A binder for this site on low molecular weight protein-tyrosine phosphatase A from Mycobacterium bovis faced a mixed chemical problem: covering leucine and aromatic side chains while accommodating the charged and amide groups beside them. All structures and outcomes here were computed, so each verdict describes a predicted interface that no experiment has tested.

Target sequence: MSDPLHVTFVCTGNICRSPMAEKMFAQQLRHRGLGDAVRVTSAGTGNWHVGSCADERAAGVLRAHGYPTDHRAAQVGTEHLAADLLVALDRNHARLLRQLGVEAARVRMLRSFDPRSGTHALDVEDPYYGDHSDFEEVFAVIESALPGLHDWVDERLARNGPS

Starting minibinder, 73 residues: NSRKILKELERMYRELLAIQDALAVLYNAQMNSPNGDEEEIQRLMQMLMFIQQLMYFVEQKMKVEERRLERQQ

Predicted starting complex, target first:
């Protein structure tokens, strides 16, 4: 039995940005019949929210768009560092993952998957201290980037043999 | 005033970044050593992430001060 491809999303607190990305991507993969082929997780670089549910504002946006909201915050650990792909929500997350020894080929910024992104400012802003529109913006940025991430997954699954 | 506070926060951020870079050197030396100490690796990883937490909070305070300066225009 082969292990599933592991994709993990990393932000600071693991209650706003990375849980939204995780829930959206995992659900899209399930709708494509890839739920058993790809394991999706998320984690935070900080530890102050560990064990908490997603921020209610993030959960509200997810729910409004038909996505699941169940989540428990975790801090980046060995299992996340071992993922096949670590998707950083901003450059500070990507920098830390590289400092922790993750190979450059396994660390990508989320917005690097969006062909509509420019070559600068690929960060997803932290909505924690913002209002509802900031959470809607995070959702939109993630939604725009996920098709490129699906392409990445498809290419990796093709290399690993017949799906 | 916000300009003075912002300058101090920017200085703090640069100092924290330098500490994080130095810790990363120590962490990678342990990771790449055939005699690397697993407990020290874990301690250094936690220190790196702790410094990141401090940098995050300083960055948030800088954003508050930047917004205050924008309102003063």
């Amino acid at each position: 039995m082969s292990d599933p491809l592991h994709v993990t999303f990393v932000c600071t607190g693991n209650i706003c940005r990375s849980p939204m990305a995780e829930k959206m991507f995992a659900q899209q993969l399930r709708h494509r019949g890839l739920g058993d082929a790809v394991r999706v997780t998320s984690a935070g670089t900080g530890n102050w929210h560990v064990g908490s549910c997603a921020d209610e504002r993030a959960a509200g946006v997810l729910r409004a768009h038909g996505y699941p909201t169940d989540h428990r915050a975790a801090q980046v650990g060995t299992e996340h560092l071992a993922a096949d792909l670590l998707v950083a929500l901003d450059r500070n997350h990507a920098r830390l993952l590289r400092q922790l020894g993750v190979e450059a080929a396994r660390v990508r910024m989320l917005r690097s998957f969006d062909p509509r992104s420019g070559t600068h400012a690929l960060d997803v802003e932290d909505p924690y201290y913002g209002d509802h529109s900031d959470f809607e913006e995070v959702f939109a940025v993630i939604e725009s980037a996920l098709p490129g991430l699906h392409d990445w997954v498809d290419e990796r699954l093709a290399r690993n043999g017949p799906s | 005033n916000s300009r003075k506070i912002l300058k101090e926060l920017e200085r703090m951020y640069r100092e924290l970044l330098a500490i994080q870079d130095a810790l990363a050197v120590l962490y990678n030396a342990q990771m790449n050593s055939p005699n690397g100490d697993e407990e020290e690796i874990q301690r250094l990883m936690q220190m790196l992430m702790f410094i990141q937490q401090l940098m995050y909070f300083v960055e948030q305070k800088m954003k508050v001060e930047e917004r205050r300066l924008e309102r003063q225009q």

The binder's first helix lay against target Arg95, Gln99 and Leu100. Its second ran from that same helical patch to the target loops bearing Trp48, Asp126 and Tyr129. Each trial mutated the best binder so far, called the incumbent.

## Trial 1: Positions 20, 53 and 56

Gln20Asp, Gln53Leu and Tyr56His were made together. Gln20 had rested on target Gln99, and Gln53 on Gly46 and Trp48, while Tyr56 touched Thr12 and Trp48 and hydrogen-bonded to Asp126. Our calculations indicated that the set strongly disfavored complex formation, and it was discarded.

Asp20 formed a salt bridge with target Arg95, but binder Asp21 lost its own. Leu53 kept only Trp48, and His56 merely grazed Asp126. Histidine was probably too short to replace tyrosine, though any of the mutations could have contributed.

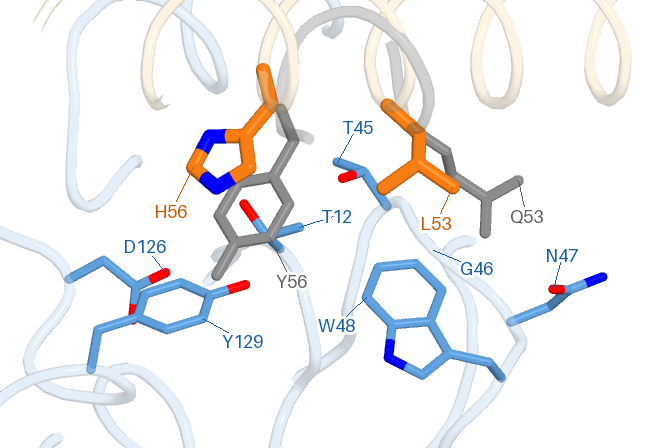
Gln53Leu and Tyr56His near target Thr12, Trp48 and Asp126, with old side chains gray, new ones orange and target residues blue. Only one of the repeated predictions is pictured each time, with dashes for its possible hydrogen bonds; the description keeps to bonds found in a majority of the models.

## Trial 2: Position 49

Met49Leu changed a second-helix residue lying against target Gln75. It rendered the binder slightly more potent in predicted binding and entered the incumbent.

Leu49 kept Gln75 and added target Thr45. Its branched, less flexible side chain may have fitted more neatly between these loops.

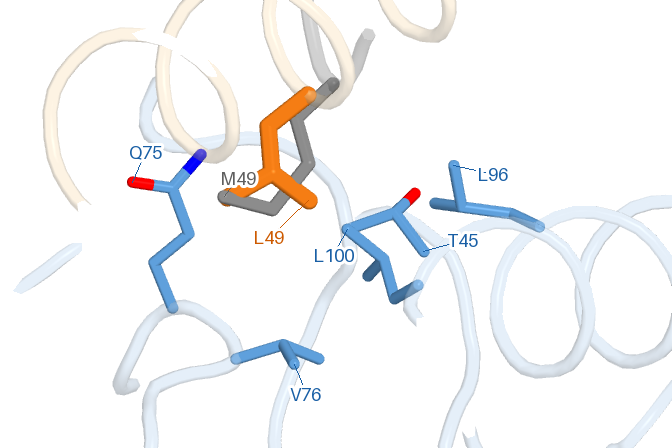
Met49Leu beside target Thr45 and Gln75.

## Trial 3: Positions 28, 45 and 60

Asn28Phe, Met45Ile and Gln60Ile replaced, respectively, a hydrogen-bond partner of the target's Gln99 backbone and residues touching Leu100 and Tyr129. On this prediction, they would make binding far weaker, so the incumbent stayed.

The binder could not be placed reliably, leaving no contacts to explain the result.

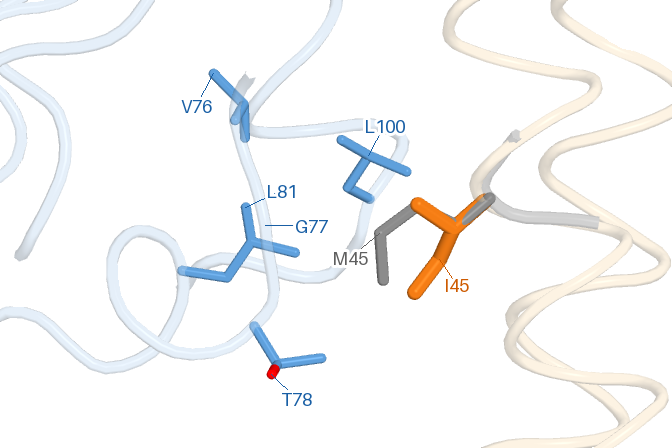
Met45Ile near target Leu81 and Leu100.

## Trial 4: Positions 51, 52 and 59

Ile51Met, Gln52Glu and Glu59Asp all lay in the second helix. Ile51 had no stable partner, Gln52 touched target Leu96, and Glu59 hydrogen-bonded to Asn92. Our calculations indicated that the combination favored complex formation, and all three were kept.

Glu52 retained Leu96 and formed a salt bridge with target Arg95. Met51 and Asp59 made no lasting contact, and binder Leu49 lost Thr45. Placing a carboxylate beside arginine plausibly helped, but that mutation was not tested alone.

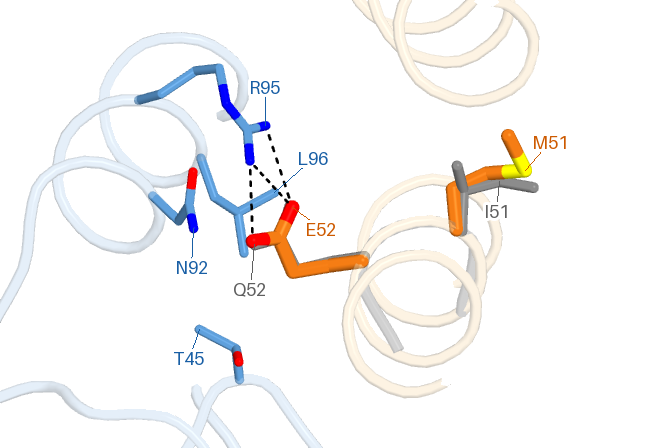
Gln52Glu and Ile51Met with target Arg95 and Leu96.

## Trial 5: Positions 21, 49 and 53

Next came Asp21Gln, Leu49Thr and Gln53Asn. Asp21 had hydrogen-bonded to target Gln99 and Leu49 had touched Gln75, while Gln53 lay on Gly46 and Trp48 and bonded to the Asn47 backbone. The mutations rendered the binder far less potent in the model and were dropped.

Gln21 and Thr49 only brushed the target, and Asn53 kept just Trp48. The shorter side chains at 49 and 53 probably lacked reach, and new hydrogen bonds from binder Tyr13 did not compensate.

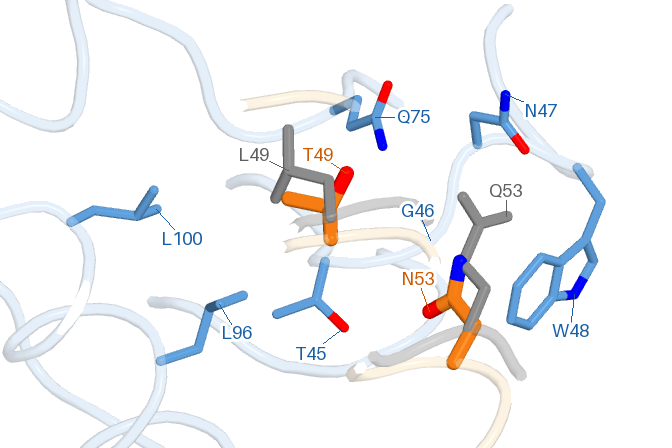
Gln53Asn and Leu49Thr near target Asn47, Trp48 and Gln75.

## Trial 6: Positions 27, 53 and 60

Tyr27Ser, Gln53Ser and Gln60Phe spanned the interface. Tyr27 had covered target Leu100 and bonded to its backbone, Gln53 had engaged the Trp48 loop, and Gln60 had touched Tyr129. On this prediction, the set would make binding weaker, and it was not kept.

Ser27 lost steady contact, Ser53 retained only Trp48, and Phe60 still met Tyr129. Binder Asn28 also lost its hydrogen bond. The small serines likely left both target patches less well covered.

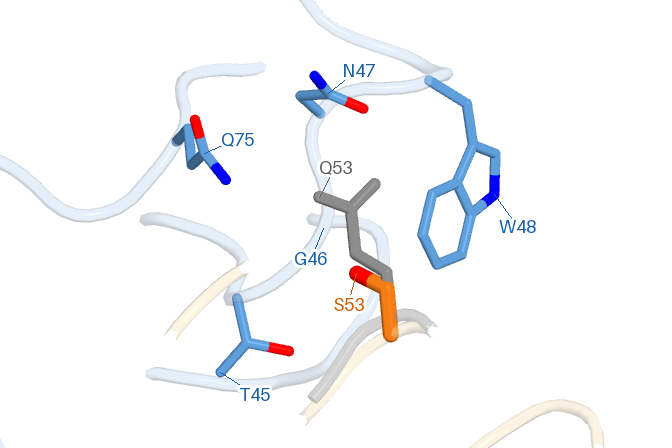
Gln53Ser beside target Gly46, Asn47 and Trp48.

## Trial 7: Positions 13 and 14

Tyr13Trp and Arg14Ala altered the first helix, where Tyr13 had skimmed target Asn92 and Arg95 and Arg14 had no regular partner. Our calculations indicated that the pair slightly favored complex formation, and both joined the incumbent.

Trp13 settled against Asn92, Ala14 stayed uninvolved, and binder Lys63 regained a salt bridge with target Glu125. The larger indole ring may have closed a small gap.

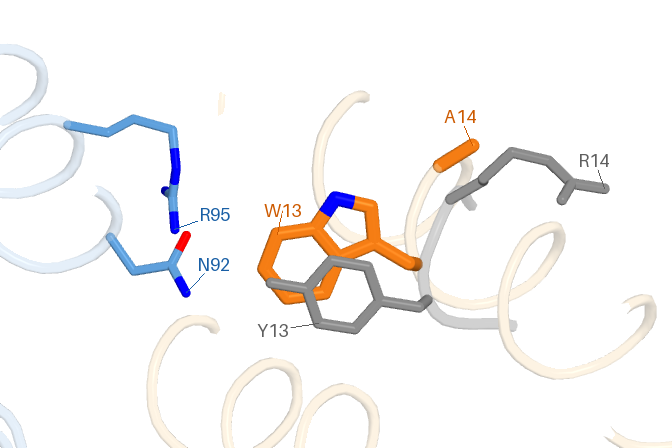
Tyr13Trp and Arg14Ala with target Asn92 and Arg95.

## Trial 8: Positions 12, 45 and 48

Met12Glu, Met45Phe and Leu48Ile followed. Met12 had been off the interface, Met45 had grazed target Thr78, Leu81 and Leu100, and Leu48 had rested on Leu100. The mutations rendered the binder slightly more potent in the calculation and were carried forward.

Phe45 lay against both leucines, Ile48 kept Leu100, and Glu12 found no partner. Binder Leu49 gained target Leu96, although Tyr27 lost its backbone hydrogen bond. The phenyl ring probably covered this nonpolar patch more fully.

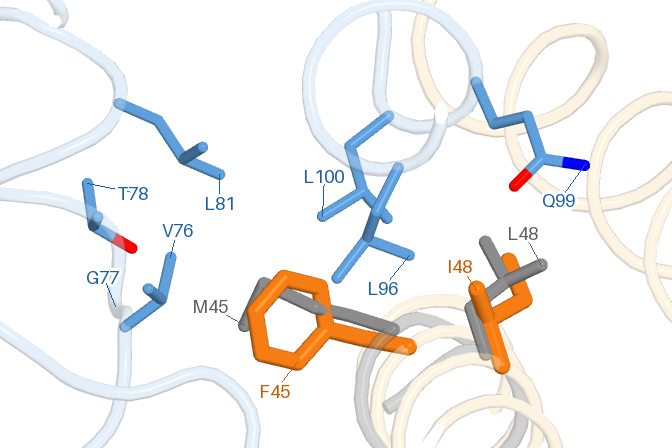
Met45Phe and Leu48Ile near target Leu81, Leu96 and Leu100.

## Trial 9: Positions 45 and 52

Phe45Tyr added a hydroxyl to the ring on target Leu81 and Leu100, while Glu52Met replaced the acid contacting Arg95 and Leu96. On this prediction, they would make binding essentially no different, so the incumbent stood.

Tyr45 kept both leucines and hydrogen-bonded to the target's Val76 backbone. Met52 gave up the salt bridge but touched Thr45, Asn92, His93 and Leu96. These gains may have balanced the lost charge pair and contacts lost elsewhere.

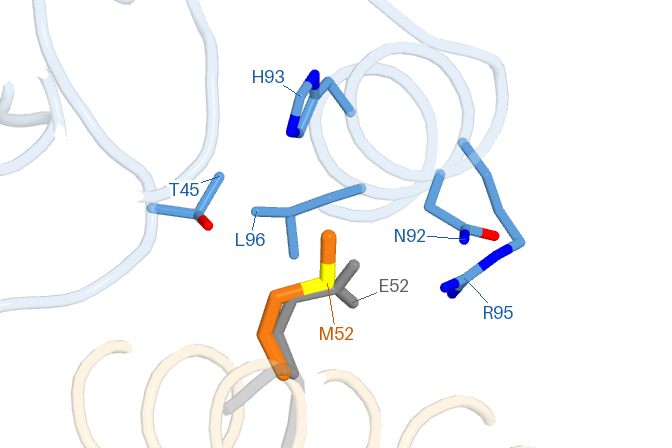
Glu52Met among target Asn92, His93, Arg95 and Leu96.

## Trial 10: Positions 21, 31 and 52

Asp21Glu, Met31Arg and Glu52Asp changed a hydrogen-bond partner of target Gln99, an unengaged methionine, and the acid on Arg95 and Leu96. Our calculations indicated that the set was roughly neutral toward complex formation, and it was set aside.

Glu21 and Arg31 made only glancing contacts. Asp52 stayed on Leu96 and exchanged the salt bridge for a hydrogen bond to target Thr45, again suggesting that the charge pair was replaceable.

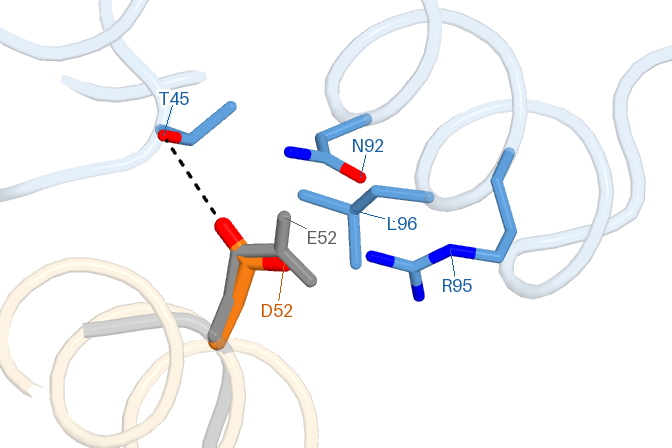
Glu52Asp with target Thr45, Arg95 and Leu96.

## Trial 11: Positions 43, 45 and 48

Arg43Met changed a residue outside the interface, while Phe45Met and Ile48Leu restored the starting residues facing target Leu81 and Leu100. They rendered the binder neither more nor less potent in the model and were not adopted.

Met45 moved to target Gly77, Leu48 kept Leu100, and Met43 stayed unengaged. Losing the ring cost little in this combination, so any advantage of phenylalanine was probably modest.

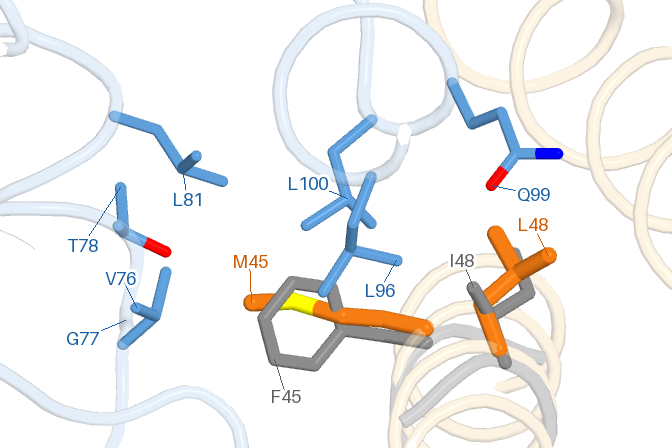
Phe45Met and Ile48Leu near target Gly77, Leu81 and Leu100.

## Trial 12: Positions 21, 22 and 49

Asp21Glu, Ala22Gly and Leu49Met came together. Asp21 had bonded to target Gln99, Ala22 had no partner, and Leu49 had touched Gln75 and Leu96. On this prediction, binding would be about the same, and the incumbent remained.

Met49 reached target Thr45 as well, but Glu21 scarcely met Gln99 and binder Phe45 lost Leu81. Small gains and losses apparently cancelled.

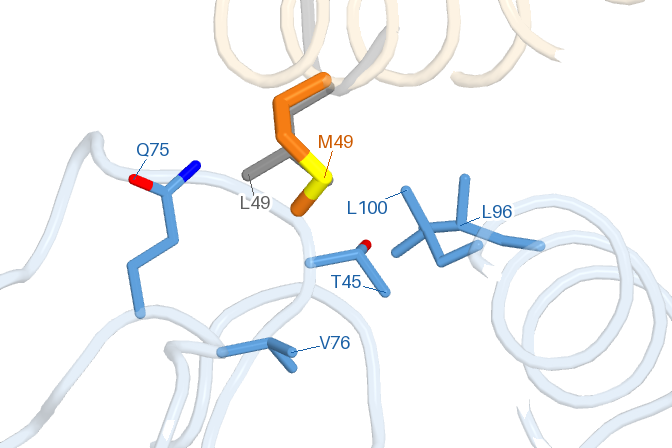
Leu49Met among target Thr45, Gln75 and Leu96.

## Trial 13: Positions 11, 48 and 53

Arg11Ala, Ile48Val and Gln53Arg replaced a noncontacting arginine, an isoleucine on target Leu100, and a glutamine that lay on Gly46 and Trp48 and now hydrogen-bonded to the latter. Our calculations indicated a roughly neutral effect on complex formation, and none was kept.

Val48 still reached Leu100. Arg53 lay against Trp48 and hydrogen-bonded to Asn47, suggesting that another long side chain with a polar tip could serve this loop.

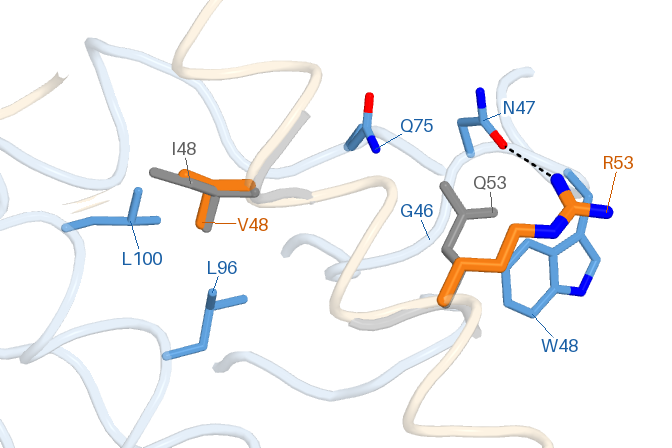
Gln53Arg and Ile48Val with target Asn47, Trp48 and Leu100.

## Trial 14: Positions 57, 64 and 66

Phe57Pro, Val64Ala and Glu66Arg altered the second helix. Of the old residues, only Phe57 had steadily touched the target, at Trp48. The mutations rendered the binder slightly more potent in predicted binding and were retained.

None of the new residues made a stable contact. Binder Asp59 gained a hydrogen bond to target Asn92, and Gln53 switched its bond from Trp48 to the Asn47 backbone. Proline usually strains a helix, so a small repositioning was possible, but the contacts did not clearly explain the gain.

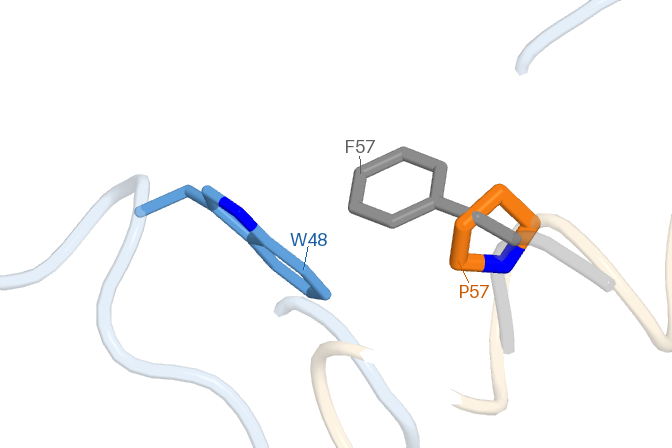
Phe57Pro with target Trp48.

## Trial 15: Positions 52 and 53

Glu52Ser and Gln53Ser shortened the residues engaging target Arg95 and Leu96 and the Trp48 loop. On this prediction, they would make binding weaker, and the incumbent was unchanged.

Ser52 only skimmed Leu96, Ser53 kept just Trp48, and binder Gln20 lost its hydrogen bond to Gln99. Polarity without reach seemed insufficient here.

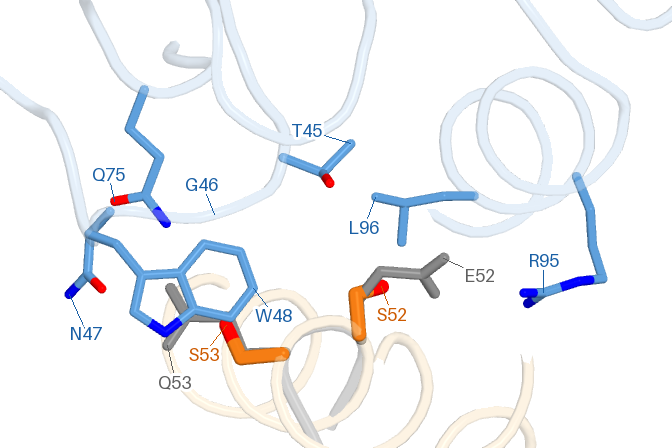
Gln53Ser and Glu52Ser near target Trp48, Arg95 and Leu96.

## What the predictions favored

The best design came from trial 14 and was predicted to bind far better than the start. It carried Met12Glu, Tyr13Trp, Arg14Ala, Met45Phe, Leu48Ile, Met49Leu, Ile51Met, Gln52Glu, Phe57Pro, Glu59Asp, Val64Ala and Glu66Arg, and its interface was modelled with confidence.

Final sequence: NSRKILKELEREWAELLAIQDALAVLYNAQMNSPNGDEEEIQRLFQMILFMEQLMYPVDQKMKAERRRLERQQ

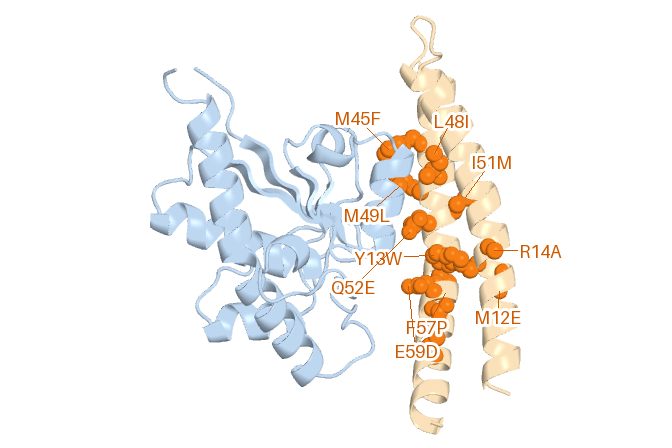
The final complex, with the target pale blue, the binder pale orange and side chains that differ from the start as orange spheres.

The predictions favored nonpolar side chains at binder positions 45, 48 and 49, covering target Leu81, Leu96 and Leu100, with some freedom of shape. On the first helix, Tyr27 added to that cover, while polar Gln20, Asp21 and Asn28 hydrogen-bonded to target Gln99. Binder position 52 suited a residue that reached Leu96: glutamate also paired with Arg95, but combinations containing methionine or aspartate did about as well.

At the target loops, the favored designs had a long polar residue at binder position 53, glutamine or arginine, and kept Tyr56 against Thr12, Trp48 and Asp126. The main things to avoid appeared to be leucine, asparagine or serine at 53, and loss of reach through Ser27, Thr49, Ser52 or His56. The combination of Phe28, Ile45 and Ile60 was also strongly disfavored. Each of these warnings came from grouped mutations, so the blame attaching to any single residue remained an inference.